Nanobody designs against a ribonuclease domain-containing protein

The target is a ribonuclease domain-containing protein from the Terrabacteria group.

Target sequence: MPIDEERALLDSLKHVDDGTIPNGNLSRRWAIPFRNRYGDLPSGSYREYRVAPPLGITNAGPRRIVKNIDTGEVYYTWTHYEDAGEPAFVRIR

Starting nanobody, numbered sequentially along the chain: DVQLVESGGGLVQAGGSLRVSCAASGRSLSTATVGWFRQAPGKEREFVAAIIVRFGSTYYADSVKGRFTISRDSAKNTVYLQMNSLKPEDTAVYYCAAVPGLLLGEYYKPEEYDYWGQGTQVTVSS

The predicted pose of the binder on its target:
């Protein structure tokens, strides 16, 4: 449900904003460098954060927050990078 | 780029209903936030309602909550504002606005929106 996705996003954003680490599986590979190797985002230094996946997904899933640590700009993707495709990024702030 | 065109404004008696529409062309609104704002003569532009299209989440100013409903029709790339139980103080020019992205918590700020329609006049007579 789209509302469940919004809650998952807001939960992770609160941790990003507060500088805290979520419990459980979301803490794995939290705040890691995002290389922006396809140039989908403006040049800068980025960190990647996990967002809780859809129900039934057993791995990290497709949802990520990506933050430019130089400017504070924050982006969201629900299609996470895959070998054949580029993630769709939308601005949050 | 997206172009926004409002329609459906007019004169309506107090207690009546009116639906205004915001049709978008050029880009899909599927990942946008769409807001309705209004401006009465001599007043500042004020927030009315917003929808984060991907999530379907809706937000309302206290003054319209329970009377107005924002909705979308993805097939027509259009957002609606259904206005029920209208009052003379609802008289204003109604503007739709859109921005690519998810305005989480900032949807009420007009400066966060990139694209604006021309406005449609809603007049509520007593």
């Amino acid at each position: 449900m789209p509302i469940d996705e919004e809650r998952a996003l807001l939960d992770s954003l609160k941790h990003v904003d507060d500088g805290t680490i979520p419990n459980g599986n979301l803490s794995r590979r939290w705040a890691i460098p995002f290389r922006n190797r396809y140039g989908d985002l403006p040049s800068g230094s980025y960190r990647e954060y996990r967002v809780a996946p859809p129900l039934g997904i057993t791995n990290a899933g497709p949802r990520r927050i990506v933050k430019n640590i130089d400017t504070g700009e924050v982006y969201y993707t629900w299609t996470h990078y895959e070998d054949a495709g580029e993630p769709a990024f939308v601005r949050i702030r | 780029d997206v172009q926004l065109v409002e329609s459906g404004g007019g004169l309506v008696q107090a207690g009546g209903s009116l639906r205004v529409s915001c049709a978008a062309s050029g880009r899909s609104l599927s990942t946008a936030t769409v807001g309705w704002f209004r401006q009465a003569p001599g007043k500042e532009r004020e927030f009315v309602a917003a929808i984060i299209v991907r999530f379907g989440s809706t937000y309302y100013a206290d003054s319209v909550k329970g009377r107005f409903t924002i909705s979308r029709d993805s097939a027509k790339n259009t957002v609606y504002l259904q206005m029920n139980s209208l009052k003379p103080e609802d008289t204003a020019v109604y503007y739709c606005a859109a921005v690519p992205g998810l305005l989480l918590g900032e949807y009420y700020k007009p400066e966060e929106y990139d694209y604006w329609g021309q406005g449609t006049q809603v007049t509520v007579s007593s």

All structures here are computer models of target and binder together, and the binding outcomes are predictions drawn from them, not measurements.

The first candidate, Phe55Gly, sharply lowers predicted binding relative to the starting design, which serves as the baseline. Phe55, in the binder's CDR2, lies against the target's Pro2, Glu5, Glu6 and Leu9. Glycine removes the whole side chain, and the complex can no longer be placed reliably, suggesting that the ring helps seat the loop on this helix.

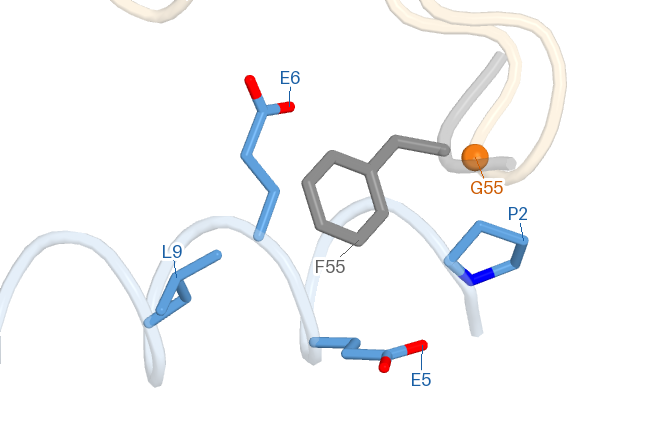
Phe55Gly overlaid on the baseline pose near Pro2, Glu5, Glu6 and Leu9, with the old side chain gray, the new residue orange and target residues blue. Throughout, dashed lines are the polar contacts of just the one model drawn; the text follows the consensus of the predictions, so the two can differ.

Judged against the baseline, Arg54Ser confers greatly diminished predicted binding. The CDR2 arginine forms a salt bridge with the target's Glu5 and rests on its Trp78. Serine is probably too short for either role, and no dependable pose emerges.

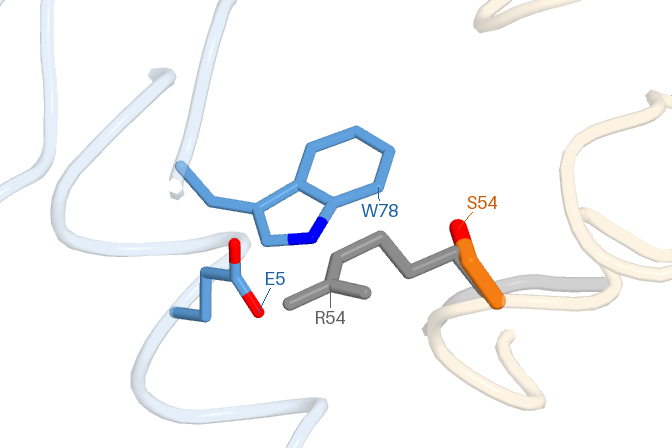
Arg54Ser overlaid on the baseline pose, beside target Glu5 and Trp78.

Predicted binding with Thr31Tyr + Phe55Thr + Tyr59Thr + Leu102Ile worsens greatly. In the baseline, Thr31 of CDR1 touches the target's Trp78 and Val90, Tyr59 of CDR2 hydrogen-bonds to its Glu6, and Leu102 of CDR3 meets its Val90 and pairs backbones with its Arg91. The variant's placement is uncertain. Losing the Phe55 ring may contribute, but the mutations cannot be separated.

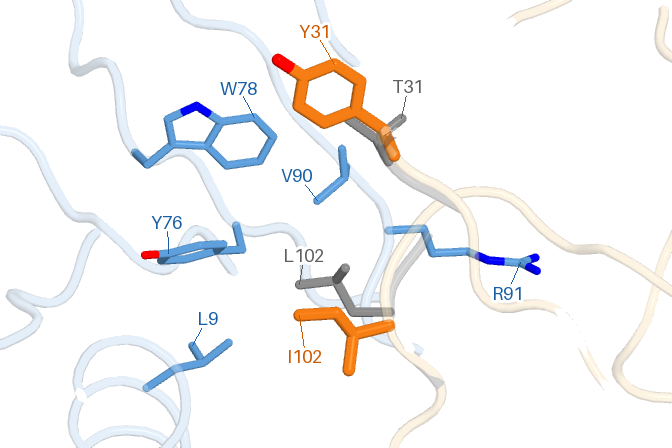
Leu102Ile and Thr31Tyr overlaid on the baseline pose, with target Tyr76, Trp78, Val90 and Arg91.

The Arg54Lys candidate's predicted hold on the target is looser than the baseline's, though the drop is smaller than with serine. Lysine keeps the positive charge but yields no trustworthy pose. Charge alone seems insufficient here, perhaps because arginine's flat tip better suits the target's Glu5 and Trp78.

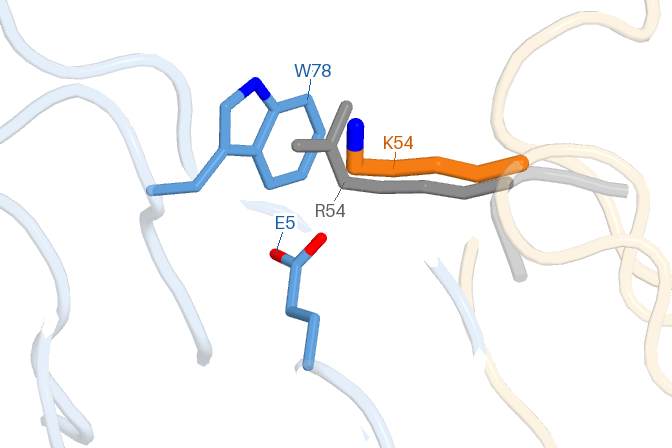
Arg54Lys overlaid on the baseline pose, beside target Glu5 and Trp78.

Here Ser57Lys + Leu102Ala lowers predicted binding steeply. Ser57, in CDR2, hydrogen-bonds to the target's Glu6, and lysine may be too long for that spot despite its complementary charge. Alanine meanwhile removes most of the side chain that meets the target's Val90. Either could explain the unresolved pose.

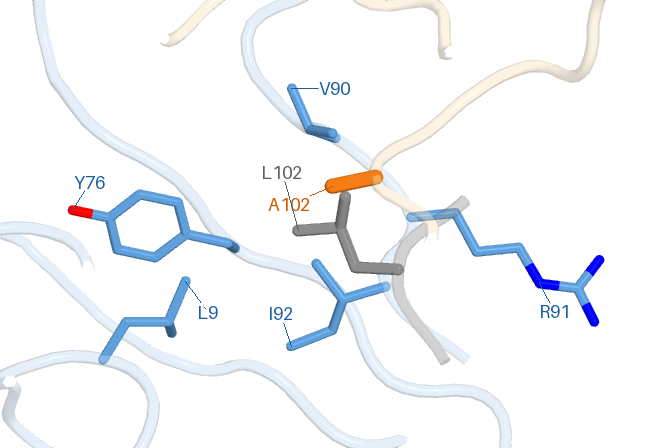
Leu102Ala with target Leu9, Tyr76, Val90, Arg91 and Ile92.

Against the baseline, Leu102Ile + Leu104Ile confers improved predicted binding. Ile102 keeps the contact with the target's Val90 and the backbone bond to Arg91, and adds Ile92. Nearby in CDR3, Ile104 touches only the target's Leu10, where leucine also reached Leu9 and Ile92. Beta-branched residues favor an extended backbone, which may suit a loop running alongside a target strand. Both mutations enter the baseline.

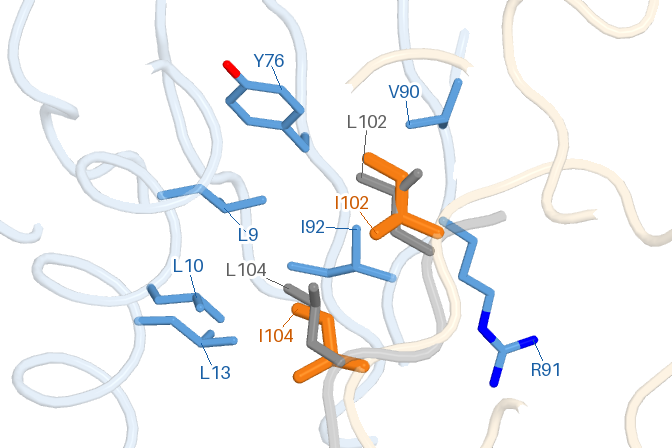
Leu102Ile and Leu104Ile with target Leu9, Leu10, Val90, Arg91 and Ile92.

Modeled binding with Ser57Gln + Ile102Leu worsens markedly, and the pose is ill defined. The starting design accommodated Leu102, so suspicion leans toward the longer glutamine disturbing the serine's bond to the target's Glu6, though neither mutation is tested alone.

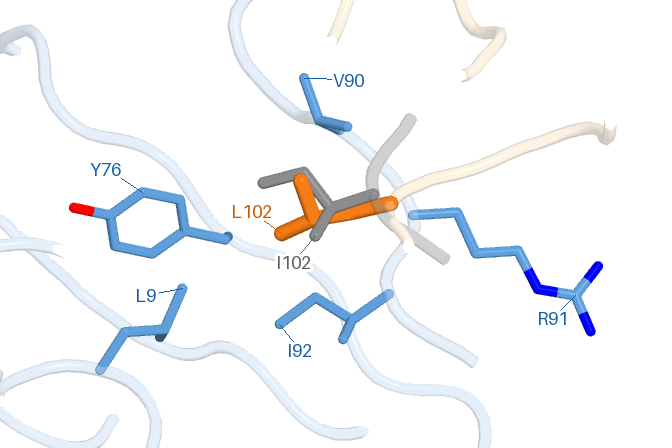
Ile102Leu with target Leu9, Tyr76, Val90, Arg91 and Ile92.

The predicted hold of Phe55Arg + Gly101Arg + Ile102Gln + Ile104Phe is far looser than the baseline's, with no settled pose. Gly101 in CDR3 only grazes the target's Val90 and Arg91, so arginine there would approach a like charge. The candidate also makes the hydrophobic binder positions 55 and 102 polar and enlarges the side chain facing the target's Leu10.

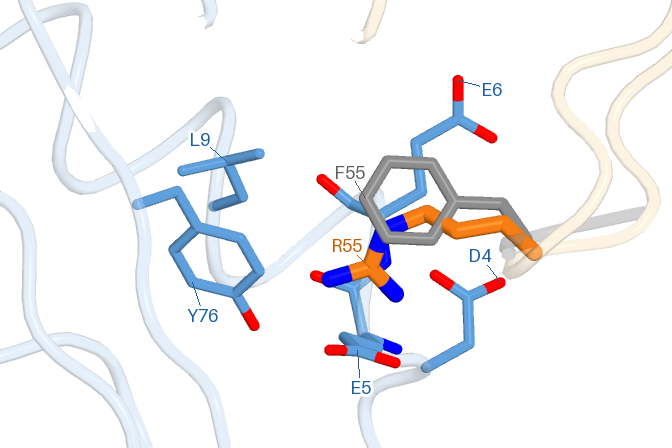
Phe55Arg overlaid on the baseline pose, with target Glu5, Glu6, Leu9 and Tyr76.

Here Arg54Asn + Tyr59Met + Ile102Leu + Ile104Val greatly lowers predicted binding. Asparagine cannot keep the salt bridge to the target's Glu5, methionine lacks the hydroxyl for its Glu6, and both CDR3 isoleucines are gone. Without a reliable pose, the cost cannot be apportioned.

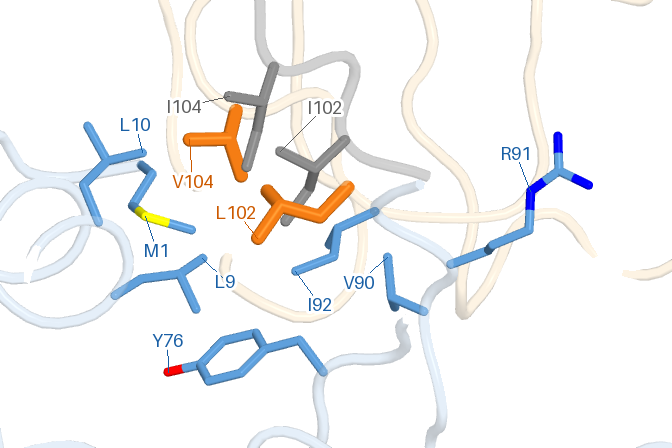
Ile102Leu and Ile104Val with target Leu9, Leu10, Val90, Arg91 and Ile92.

Judged against the baseline, Arg54Leu confers much weaker predicted binding and an uncertain pose. Leucine could lie against the target's Trp78 but cannot pair with its Glu5, and this design apparently has nothing to make up the loss.

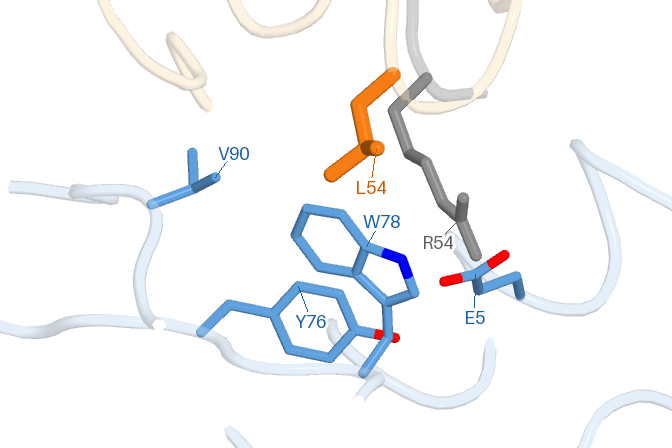
Arg54Leu with target Glu5, Tyr76, Trp78 and Val90.

Predicted binding with Arg54Met + Ile102Arg worsens severely, leaving the placement in doubt. Methionine gives up the salt bridge to the target's Glu5, while arginine brings a charge to the greasy patch at its Val90 and Ile92. Both are plausible liabilities.

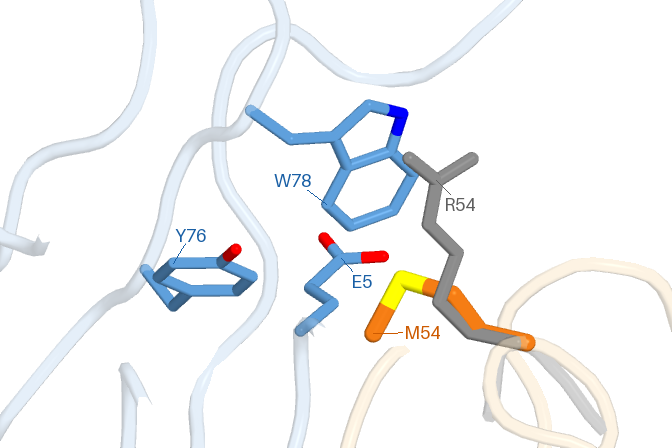
Arg54Met overlaid on the baseline pose, with target Glu5, Tyr76 and Trp78.

The Ser30Asp + Phe55Asn + Tyr59Pro + Ile104Leu candidate has a much looser predicted hold than the baseline, and no clear pose. Ser30 in CDR1 hydrogen-bonds to the target's Glu86, which aspartate would likely repel. Two aromatic side chains that meet the target's Glu6 also disappear, and the residue facing its Leu10 reverts to leucine.

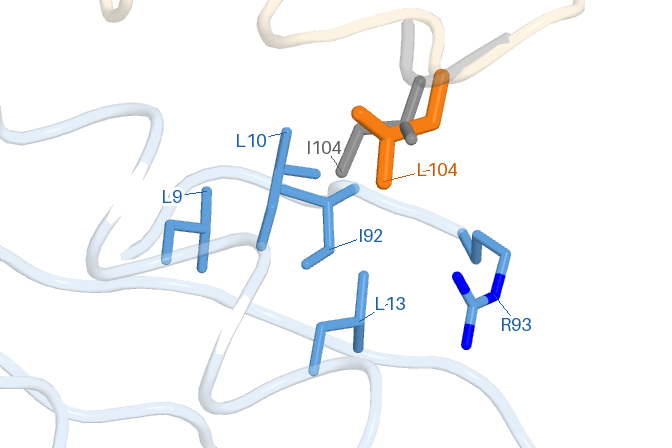
Ile104Leu overlaid on the baseline pose, with target Leu9, Leu10, Leu13, Ile92 and Arg93.

Here Ile104Thr raises predicted binding. Where isoleucine touched only the target's Leu10, threonine also reaches Leu13 and Ile92. It pairs backbones with the target's Arg93 and bonds to that same backbone, presumably through its hydroxyl. The binder's Ile102 trades contact with Ile92 for Tyr76 and gains its own backbone bond to Arg93, while the binder's Val99 comes to rest on Arg93. A small, branched, polar residue seems to let CDR3 zip further along the target's last strand. Thr104 joins the baseline.

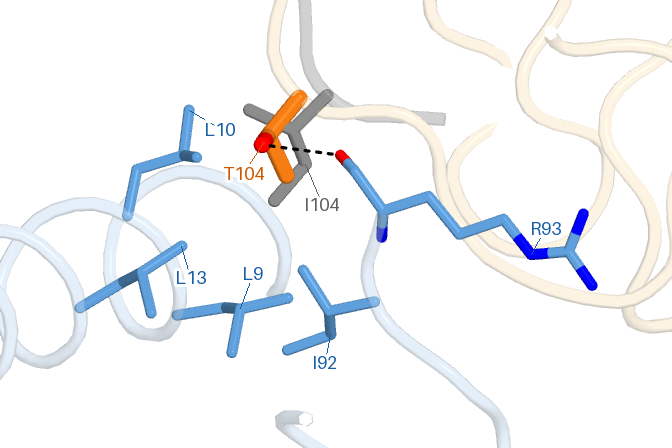
Ile104Thr with target Leu9, Leu10, Leu13, Ile92 and Arg93.

Against this baseline, Phe55Leu confers sharply diminished predicted binding, with no dependable pose. Leucine is still hydrophobic, so the target surface at Pro2, Glu5, Glu6 and Leu9 appears to need the breadth of a ring.

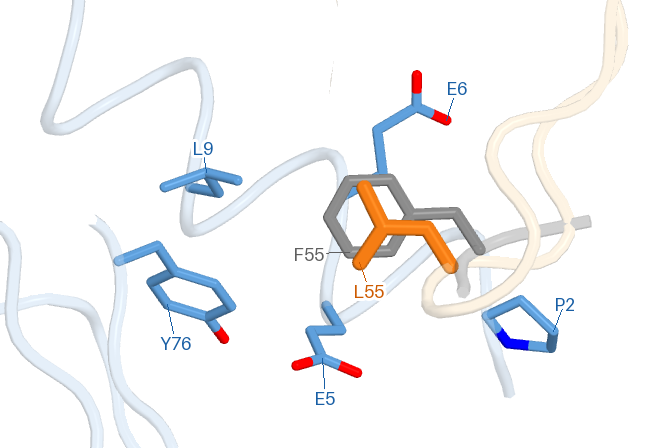
Phe55Leu with target Pro2, Glu5, Glu6, Leu9 and Tyr76.

Computed binding with Phe55Val + Tyr59Ile worsens greatly, and the complex is poorly defined. Valine offers the target's helix even less surface than leucine, and isoleucine cannot hydrogen-bond to its Glu6.

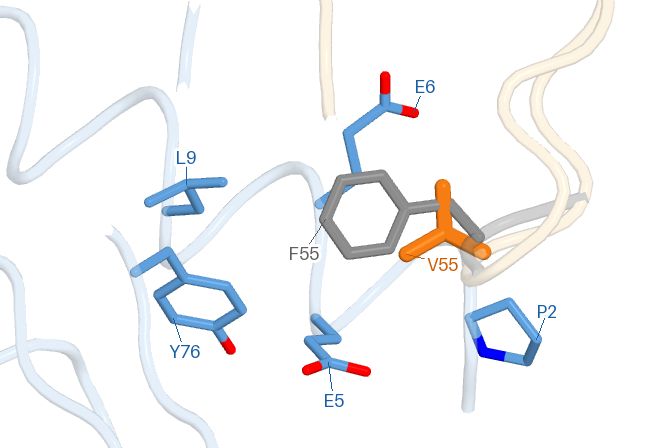
Phe55Val overlaid on the baseline pose, with target Pro2, Glu5, Glu6 and Leu9.

Compared with the baseline, the predicted hold of Arg54Tyr + Thr104Tyr is far looser. Tyr54 touches and hydrogen-bonds to the target's Glu5 and Trp78, but the salt bridge is gone. Tyr104 keeps the target's Leu10 and bonds to its Glu6, abandoning Leu13, Ile92 and Arg93. The binder's Val99 and Ile102 lose Arg93 too, and Ile102 leaves Tyr76. The new hydrogen bonds apparently do not repay the lost salt bridge and strand pairing.

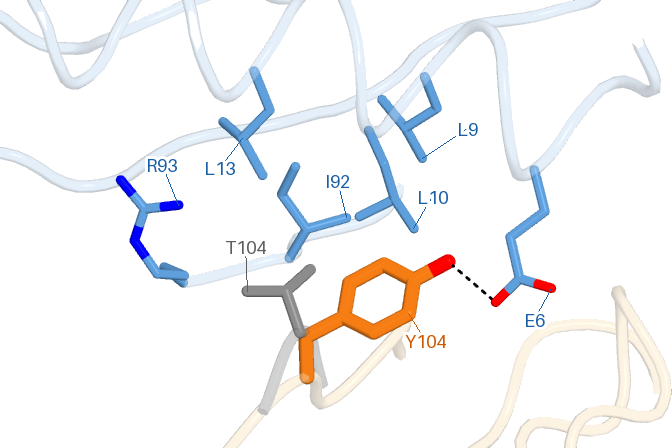
Thr104Tyr with target Glu6, Leu10, Leu13, Ile92 and Arg93.

Here Ser57Asp + Ile102Val lowers predicted binding heavily and leaves the pose unresolved. Aspartate puts a negative charge next to the target's Glu6, and valine shortens the side chain lying on its Tyr76 and Val90. Either may be responsible.

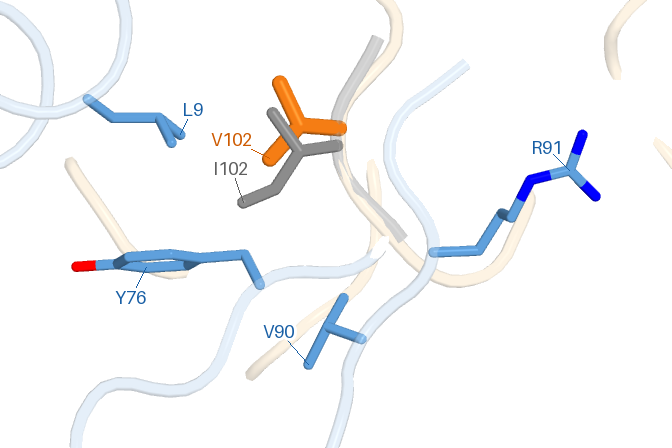
Ile102Val overlaid on the baseline pose, with target Leu9, Tyr76, Val90 and Arg91.

Judged against the baseline, Thr31Arg + Ser57Thr + Gly101Gln + Asp114His confers greatly diminished predicted binding. Arg31 still meets the target's Trp78 and Val90, Thr57 keeps the bond to its Glu6, and Gln101 lies on its Arg91 and bonds to the backbone of its Ile92. However, His114 in CDR3 loses aspartate's salt bridge with the target's Arg93. The binder's Val99 and Ile102 also release Arg93, Ile102 leaves Tyr76, and the binder's Arg54 nears the like-charged target Arg63. Losing the grip on Arg93 probably outweighs the local gains.

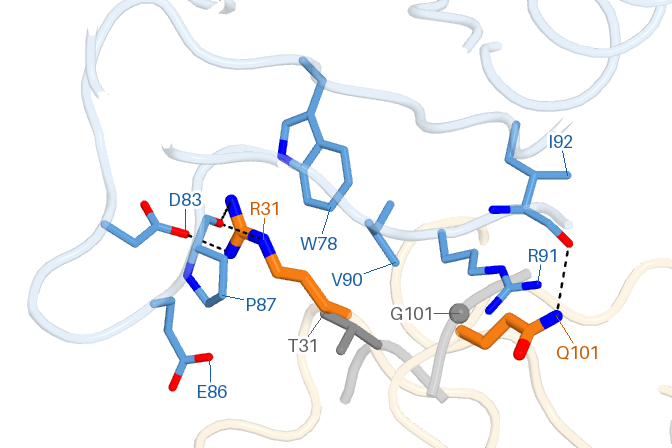
Thr31Arg and Gly101Gln with target Trp78, Glu86, Val90, Arg91 and Ile92.

Predicted binding with Arg54Leu + Tyr59Lys + Gly101Glu + Glu106Leu improves. Leu54 gives up the target's Glu5 and lies against its Tyr76 and Trp78, while Lys59 turns a hydrogen bond with Glu6 into a salt bridge. Glu101 runs along the target's Arg91 and Arg93 and forms a salt bridge with the latter. Leu106, at a CDR3 position previously without steady contact, also rests on Arg93.

Elsewhere, the binder's Ser57 settles against Glu6, its Ile102 regains Ile92 and its Glu112 bonds to Arg93. Its Val99 and Asp114 lose Arg93, and its Thr104 loses Ile92. Since Arg54Leu alone was costly in an earlier baseline, the new charge pairs may compensate for it, though no single mutation can be credited. All four are carried forward.

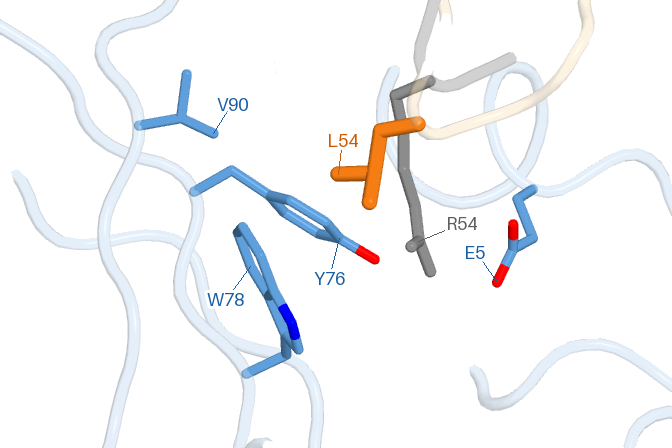
Arg54Leu with target Glu5, Tyr76, Trp78 and Val90.

The best design therefore carries Arg54Leu + Tyr59Lys + Gly101Glu + Leu102Ile + Ile104Thr + Glu106Leu, with Thr104 standing in place of the original leucine. It is predicted to bind far better than the start, with moderate confidence in the modeled interface.

Final sequence: DVQLVESGGGLVQAGGSLRVSCAASGRSLSTATVGWFRQAPGKEREFVAAIIVLFGSTKYADSVKGRFTISRDSAKNTVYLQMNSLKPEDTAVYYCAAVPEILTGLYYKPEEYDYWGQGTQVTVSS

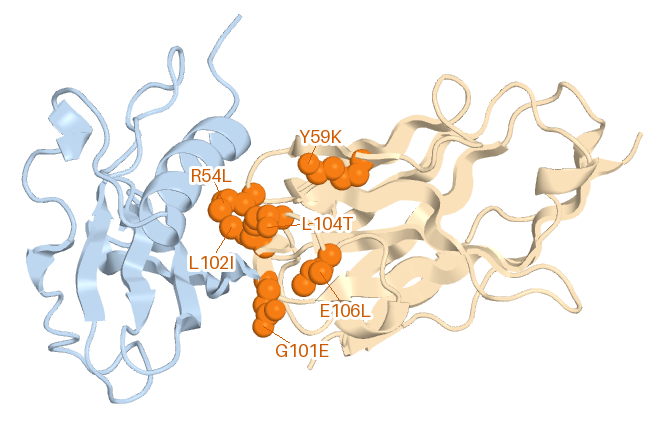
The whole final complex, with the target pale blue, the binder pale orange and side chains that differ from the start as orange spheres.

The predictions favor a binder that grips both the target's first helix and its last strand. At the helix, they favor the ring of binder Phe55 over the target's Glu5, Glu6 and Leu9, with a small Ser57 and a hydrogen-bond donor at binder position 59, lysine in the best design, addressing Glu6. Binder position 54 does best as arginine unless other changes accompany it, as they do for the leucine that covers the target's Tyr76 and Trp78.

At the strand, the predictions favor a hydrophobic Ile102 and a small, polar Thr104 in the binder, pairing backbones with the target's Arg91 and Arg93. In the best design, the binder's Glu101, Leu106 and Glu112 surround Arg93 with complementary charge and nonpolar surface. The predictions argue against replacing Phe55 with a nonaromatic residue and against changes that peel CDR3 away from Arg93. Less certainly, since these come only from combined mutations, they disfavor long or acidic residues at binder position 57, small or polar ones at 102, and aromatic bulk at 104.